Mutating a minibinder against a cyanobacterial restriction endonuclease domain

The target is a restriction endonuclease domain-containing protein from Cyanobacteriota.

Target sequence: MAITLTEAEQQAFAFLMQDLEIFPDCQQWFAILSSRFIKDWYVVEIGVVGLPDKWIVQVYDSGECDPNYTFSSPLFVEDTVALPQQIADLLTLERRTGGLR

Starting binder sequence: GRLIVIEVNIEDPNRPRKIYLYIDEDGEPEEEYDIEGLSNKEIIEKIKEIAKEYRDEEKVESFFSVDEGKPLKNEKFIFRER

The two are predicted to dock like this:
Amino acid sequence: MAITLTEAEQQAFAFLMQDLEIFPDCQQWFAILSSRFIKDWYVVEIGVVGLPDKWIVQVYDSGECDPNYTFSSPLFVEDTVALPQQIADLLTLERRTGGLR
Amino acid sequence: GRLIVIEVNIEDPNRPRKIYLYIDEDGEPEEEYDIEGLSNKEIIEKIKEIAKEYRDEEKVESFFSVDEGKPLKNEKFIFRER
């Protein structure tokens, strides 16, 4: 039996918070940006409010999340939003991965 | 698991217009692809080609369909494997 779009959003959000080890009091800074069903999966975008960064989690119609989610961000981001330290550190790490030479 | 990083440089006058592929390495790209003269659509299709070496075609297509119609920016994509 296939889950609903709302259920997929909830599964993706819970999975991401757990996988990124986000403290419960920091989770309120994350929000669902979009969600849609494409063929056999839900594609759920999750971001930090006011910032252009996003994580994309694919959720099977069973409710299981693909552990191989994707992070996407512009290469040049200028932040003016005050963030909890955990979230600021996370974004710094994610934005730097791969390209600094 | 491996981290597969695709960085796209389109509009940085201090850097060449290229796609860079990194695999678990900090510092040196595994591959570089010249995108000079390509349209945004062609660049997206090239990114998909690269990503399909590391993820299922249907997953890659689903991922990029979310941004269909949006202008491509200087962006980074990080694929996580577990």

All structures and binding outcomes described here are computed predictions, and none comes from an experiment.

What does Glu58Asp + Val66Ile do to the binder's second helix, where Glu58 rests on target Trp41 near the like-charged Asp40, and Val66 touches target Val43? The mutant ranks about level with the starting design, which remains the incumbent. Asp58 keeps the tryptophan contact and forms a salt bridge with target Lys39, while Ile66 also reaches target Arg36 and Glu45. These additions bring no evident benefit.

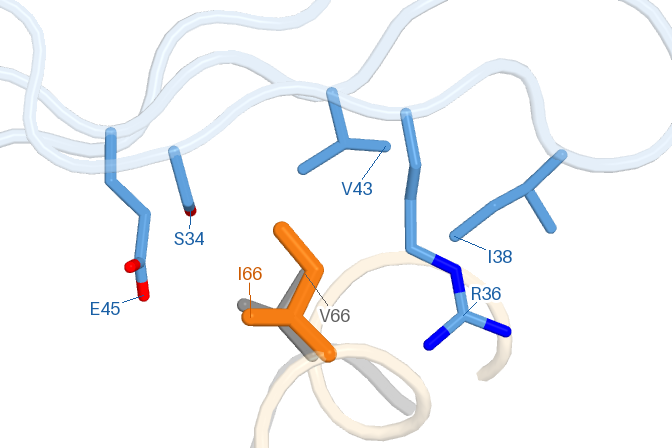
Val66Ile near target Arg36, Val43 and Glu45, with the old side chain gray, the new one orange and target residues blue. Only one of the repeated predictions is pictured each time, with dashes for its possible hydrogen bonds; the text follows the consensus of the predictions, so the two can differ.

How does Glu58Leu + Val66Gln fare at the same contacts with target Trp41 and Val43? Predicted binding is essentially unchanged. Leu58 still lies against the tryptophan, and Gln66 shifts to target Arg36. Removing the acid near target Asp40 brings no net gain in this pair, suggesting that the repulsion is mild.

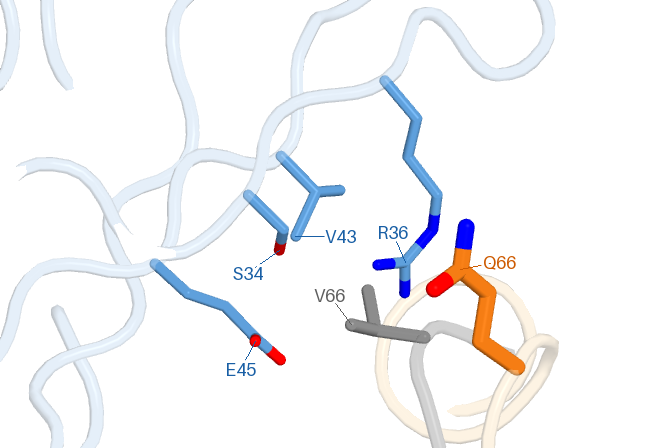
Val66Gln beside target Arg36, Val43 and Glu45.

Binder Glu7, on the first strand, touches target Leu75 and hydrogen bonds to the backbone of target Gly99. What follows from Glu7Gln? The ranking hardly moves. Gln7 keeps the leucine contact and trades the hydrogen bond for contact with target Leu100, so the negative charge appears dispensable.

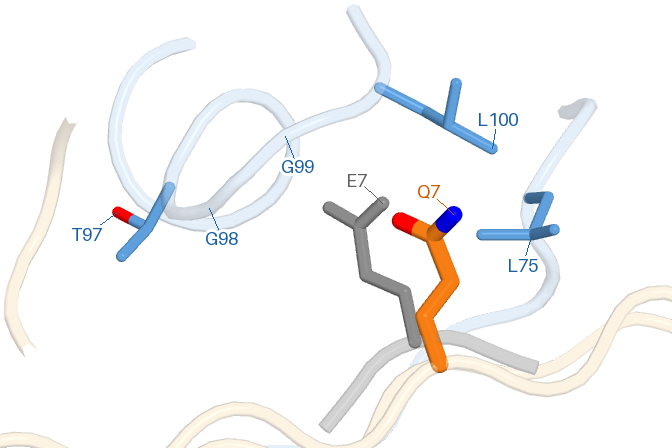
Glu7Gln with target Leu75, Gly99 and Leu100.

On the binder's fourth strand, Lys76 pairs backbones with target Ser73, touches target Leu75 and Arg95, and hydrogen bonds to the target backbone at Arg95 and Thr97. What happens with Lys76Asp? The mutant is predicted to bind far worse and cannot be placed reliably on the target. A plausible reason is that a short, charged carboxylate suits neither the nonpolar leucine nor the backbone oxygens that accept the lysine's hydrogen bonds.

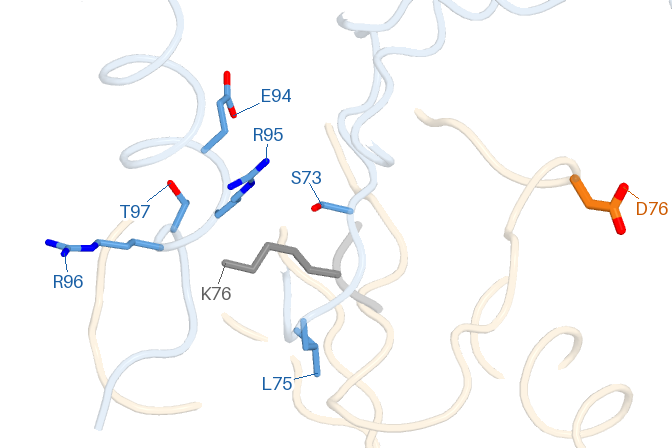
Lys76Asp overlaid on the earlier design's pose, with target Ser73, Leu75, Arg95 and Thr97.

What about Glu58Lys + Asn74Phe, which reverses the charge beside target Asp40 and Trp41 and replaces a loop residue that touches and pairs backbones with target Leu75? This mutant ranks lower, and its binding geometry is uncertain. The bulky ring may disturb the loop, or the lysine may be unwelcome, but their effects cannot be separated.

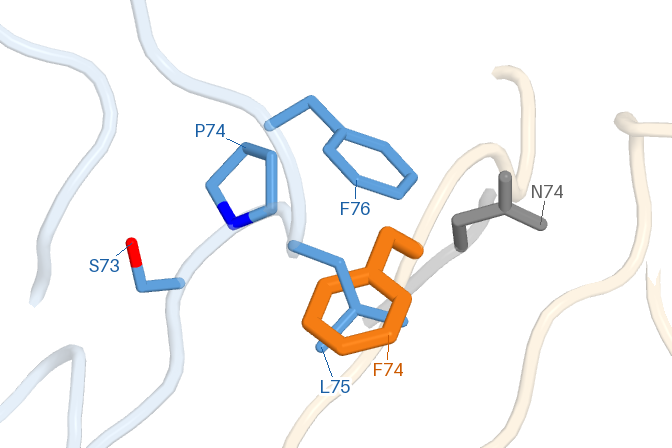
Asn74Phe superimposed on the earlier design's pose, near target Pro74, Leu75 and Phe76.

Binder Lys59, in the second helix, lies against target Trp41, hydrogen bonds with target Gln58 and Tyr60, and forms a salt bridge with target Asp66. Does Lys59Arg matter? It ranks about the same. Arg59 loses the glutamine contact but keeps the other partners, so either long, positive side chain seems to serve.

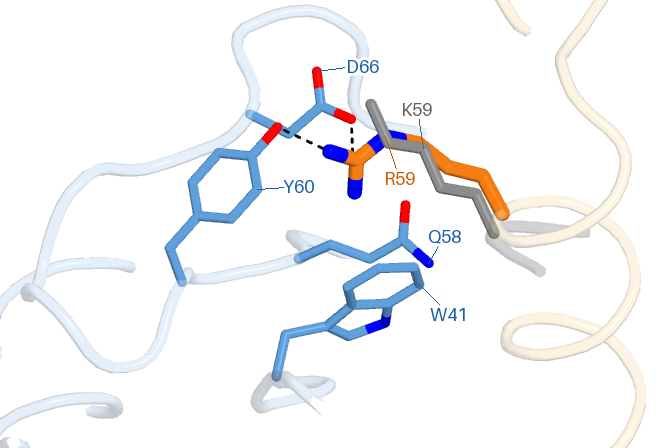
Lys59Arg among target Trp41, Gln58, Tyr60 and Asp66.

In the binder's fourth strand, Glu75 only grazes target Ser72 through Leu75, while Phe77 rests on target Ser72. How does Glu75Arg + Phe77Leu compare? It is predicted to bind worse, with no dependable placement from which to read contacts. Losing the broad ring could weaken support for the strand pairing, although the arginine could equally be responsible.

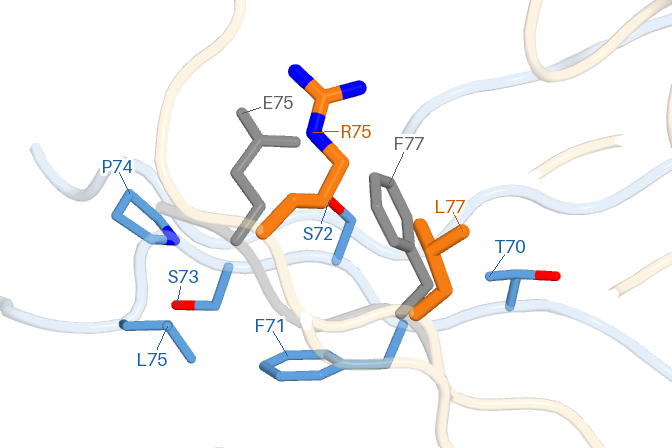
Glu75Arg + Phe77Leu laid over the earlier design's pose, alongside target Thr70 through Leu75.

What does Asn74Gln achieve by lengthening the binder's amide side chain against target Leu75? The prediction stays about level. Gln74 preserves the backbone pairing and also reaches target Phe76, as does binder Arg15. The pairing may matter more than the extra reach.

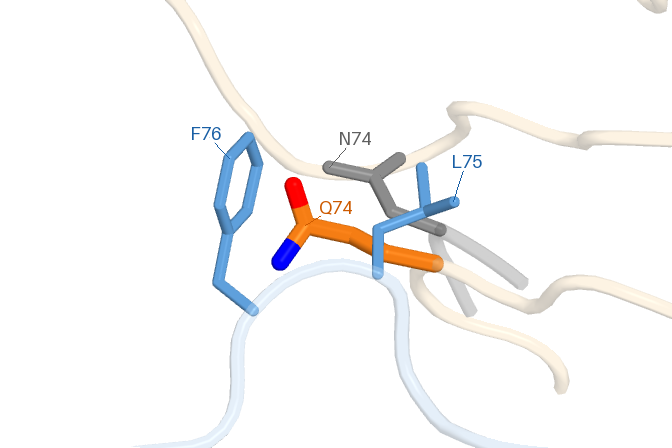
Asn74Gln next to target Leu75 and Phe76.

How does Lys76Val fare, given the lysine's hydrogen bonds to the target backbone at Arg95 and Thr97? It ranks alongside the incumbent. Val76 gives up those bonds but still pairs with target Ser73 and touches target Leu75. Positive charge therefore looks optional, and aspartate's penalty probably comes from its negative charge or its poor fit to a strand, a shape that valine favors.

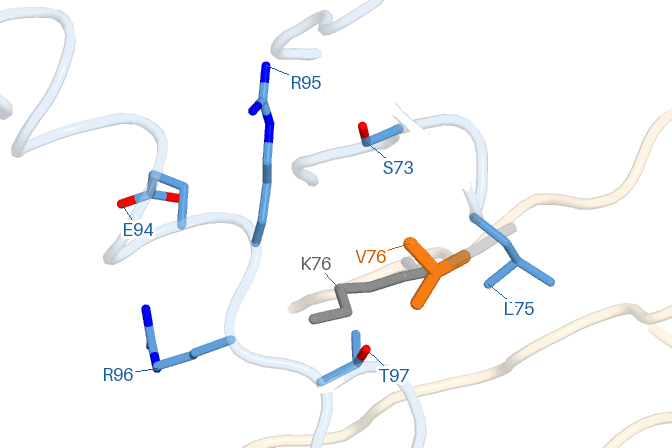
Lys76Val with target Ser73, Leu75, Arg95 and Thr97.

Binder Glu58 leans on target Trp41, and binder Glu81, in the tail, just brushes target Asn68. What is the effect of Glu58Ile + Glu81His? Predicted binding changes little. Both new residues keep those contacts, while binder Ser62 and Val66 lose touch with target Trp41 and Val43, respectively. This part of the helix seems forgiving.

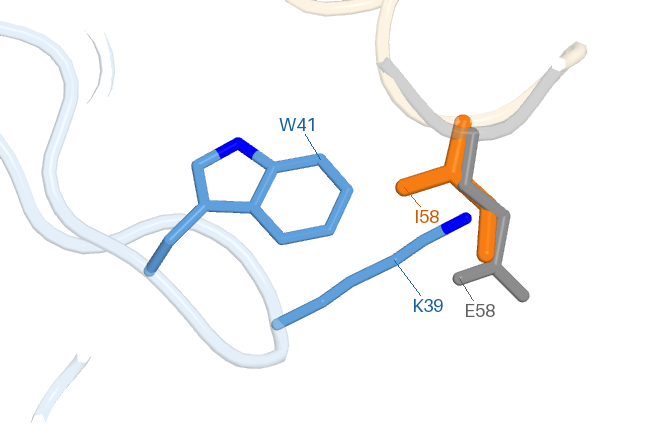
Glu58Ile beside target Lys39 and Trp41.

What if Val5Thr + Lys76Val changes both a first-strand contact with target Thr97 and Gly98 and the lysine that reaches target Arg95 and Thr97? The result is another approximate tie. Thr5 has no lasting contact, and binder Glu7 and Tyr22 let go of target Gly99, but Val76 stays paired with target Ser73. The hold on the target's tail appears secondary.

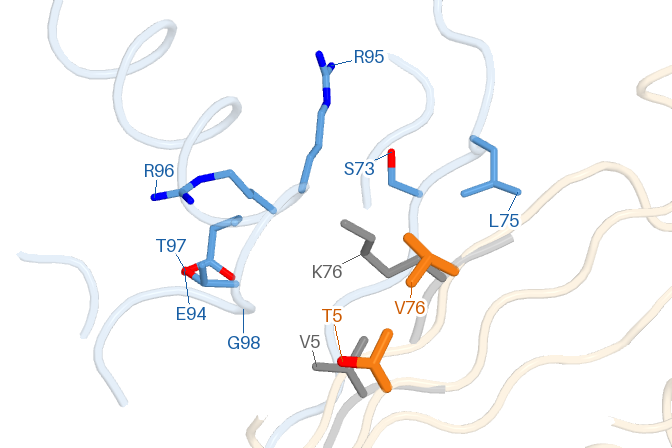
Val5Thr + Lys76Val near target Ser73, Leu75, Thr97 and Gly98.

Binder Phe63 projects from the second helix onto target Ile56 and Thr70. Where does Phe63Thr rank? It ranks higher and becomes the incumbent. Thr63 still touches target Thr70, and both it and binder Ser62 now hydrogen bond to target Gln58, replacing bonds from binder Arg55 and Lys59. A small hydroxyl-bearing residue probably matches this partly polar patch better than a large ring does.

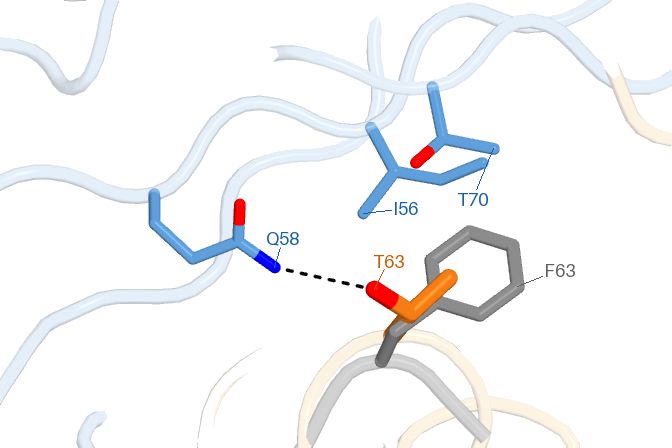
Phe63Thr facing target Ile56, Gln58 and Thr70.

Binder Asp67, in the second helix, forms a salt bridge with target Lys54 but sits near the acidic target Glu45, while binder Glu75 skims the target around Ser72. What does adding Asp67Ile + Glu75Gln do? The mutant is predicted to bind far better, and both mutations are carried forward. Ile67 makes no persistent contact, whereas Gln75 hydrogen bonds to target Ser72. That bond may reinforce the strand pairing, and removing two acids may ease repulsion or the cost of shedding water, but neither mutation can be credited alone.

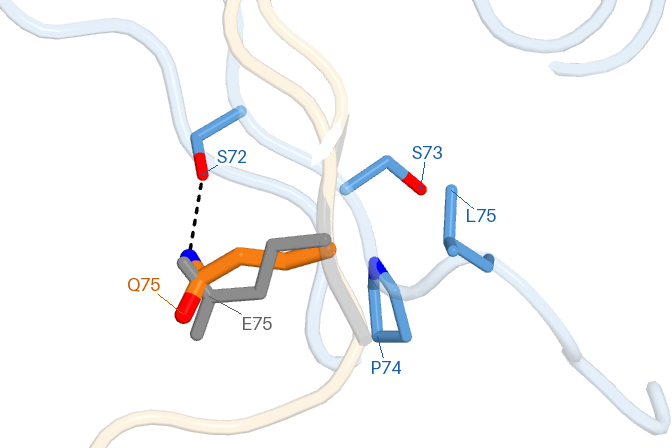
Glu75Gln alongside target Ser72, Ser73, Pro74 and Leu75.

In this incumbent, binder loop residue Arg55 forms a salt bridge with target Asp66 and hydrogen bonds to the backbone of target Asn68, and fourth-strand Phe79 touches target Thr70. How does Arg55Ile + Phe79Tyr perform? It ranks higher and takes over as incumbent. Ile55 has no stable partner on the target, Tyr79 lies against target Asn68, and binder Arg82 gains a salt bridge with target Asp19. The binder's tail may settle more favorably, though with several interactions lost, the contacts do not clearly explain the gain.

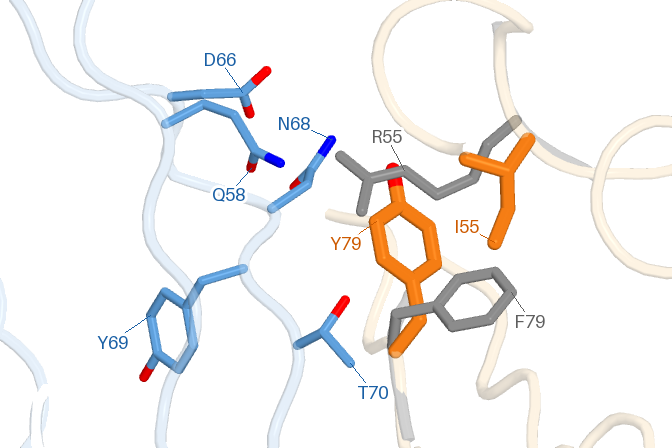
Arg55Ile + Phe79Tyr with target Asp66, Asn68 and Thr70.

Neither Ile19 in the binder's second strand nor Glu53 in its first helix regularly meets the target. Does Ile19Leu + Glu53Lys make a difference? The ranking is about the same. Both replacements stay out of the interface, which probably explains the indifference.

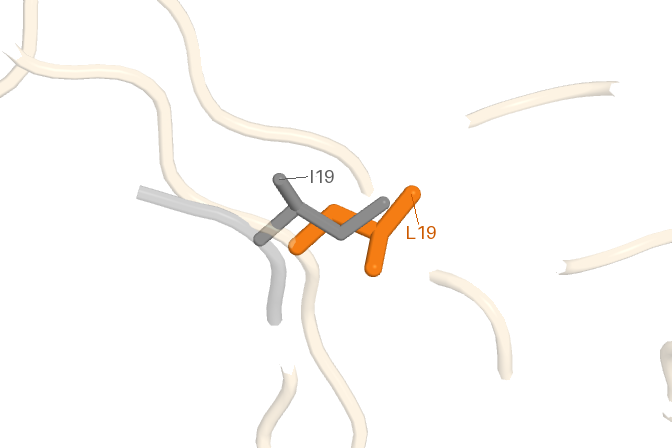
Ile19Leu, with no target residue near enough to draw.

Binder Lys76 pairs with target Ser73 and reaches target Arg95, while binder Ile78 pairs backbones with target Phe71 and nestles against it and target Thr97. What comes of Lys76Val + Ile78Met? It ranks far lower, and no trustworthy complex emerges. Since Val76 is tolerated in the starting design, suspicion falls on the flexible methionine replacing a branched, strand-favoring isoleucine. However, neither mutation is tested alone in this incumbent.

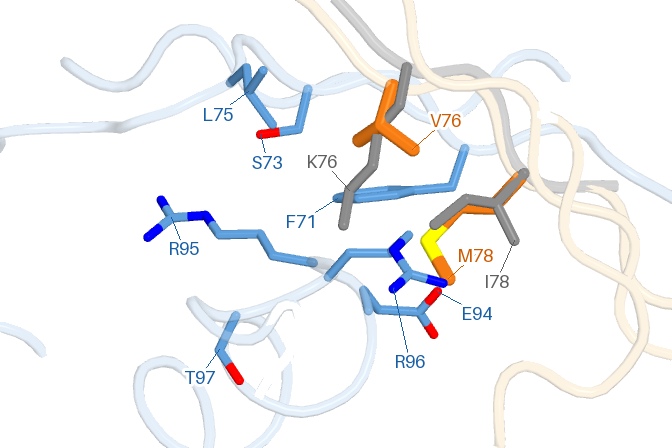
Lys76Val + Ile78Met near target Phe71, Ser73, Arg95 and Thr97.

What of Arg2Lys + Glu53Lys, at positions in the binder's first strand and first helix that lack steady target contacts? Predicted binding holds level. Neither lysine engages the target, so the charge reversal again seems too remote to matter.

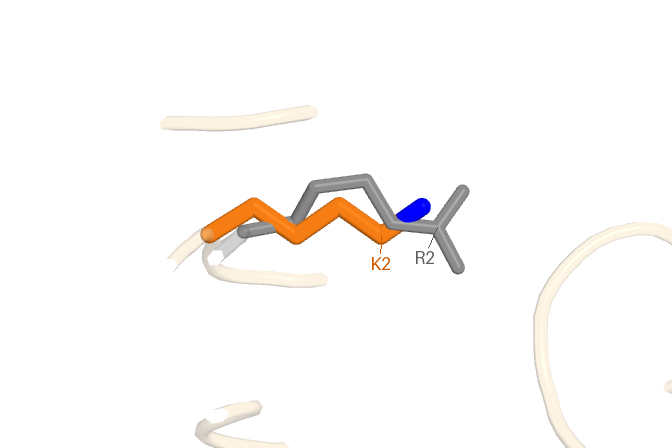
Arg2Lys, with no target residue within drawing distance.

Binder loop residue Gly27 has no regular target partner, and Ser65 in the second helix hydrogen bonds through its backbone to target Arg36. How does Gly27Gln + Ser65Phe compare? It roughly matches the incumbent, which stays. Gln27 brushes target Leu100 and Arg101, and Phe65 lies on target Arg36 and Ile38 without the hydrogen bond. The new packing may merely offset that loss.

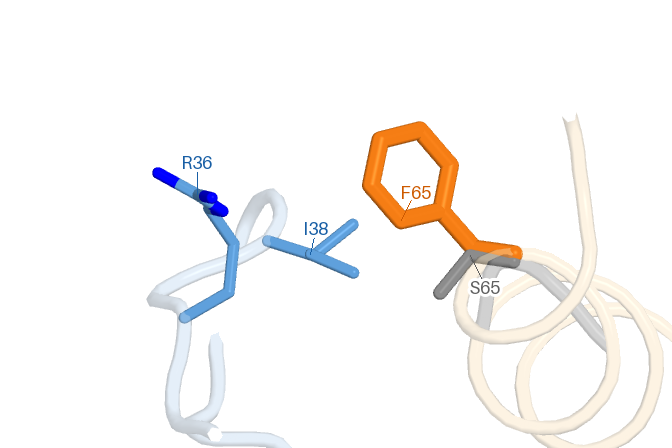
Ser65Phe beside target Arg36 and Ile38.

With binder Asn74 paired to target Leu75 and binder Tyr79 against target Asn68, what does Asn74Arg + Tyr79Arg bring? It is predicted to bind far worse. Yet Arg74 keeps the pairing and reaches target Phe76, and Arg79 forms a salt bridge with target Asp66 and hydrogen bonds to target Asn68 and Thr70. These contacts do not explain the drop. Partly burying new charges or losing the aromatic ring might cost more than they return.

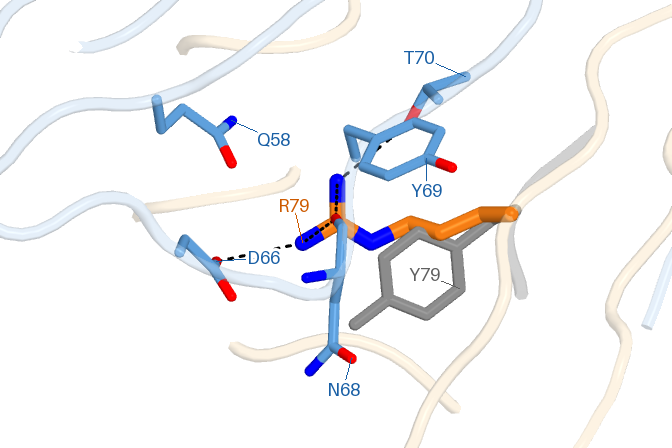
Tyr79Arg among target Asp66, Asn68 and Thr70.

The best design overall carries Arg55Ile + Phe63Thr + Asp67Ile + Glu75Gln + Phe79Tyr and is predicted to bind far better than the start, with a confidently modelled interface.

Final binder sequence: GRLIVIEVNIEDPNRPRKIYLYIDEDGEPEEEYDIEGLSNKEIIEKIKEIAKEYIDEEKVESTFSVIEGKPLKNQKFIYRER

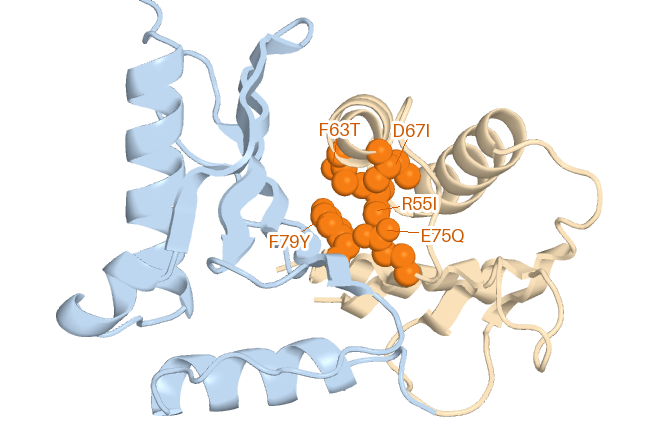
The whole final complex, with the target pale blue, the binder pale orange and side chains that differ from the start as orange spheres.

The predictions favor a binder whose fourth strand and preceding loop pair with the target backbone, joining binder positions 74, 76 and 78 to target Leu75, Ser73 and Phe71. Along this binder segment they favor asparagine or glutamine at 74, lysine at 76 (valine also serves in the starting design), isoleucine at 78 and aromatic rings at 77 and 79. Glutamine at 75 supplies a hydrogen bond to target Ser72. The preferences at 75, 77, 78 and 79 rest on paired mutations and are less certain.

On the binder's second helix, the predictions favor a long, positive residue at 59 for target Trp41 and Asp66, and a small, polar threonine at 63 for target Gln58. Binder positions 58, 65 and 66 accept some variety, and isoleucines at 55 and 67 accompany gains without steadily touching the target. The clearest thing to avoid is aspartate at binder position 76. Mutants carrying phenylalanine or arginine at 74, arginine at 75 or 79, leucine at 77 or methionine at 78 also rank lower, though each has a second mutation. Extra contacts alone are a poor guide to better predicted binding.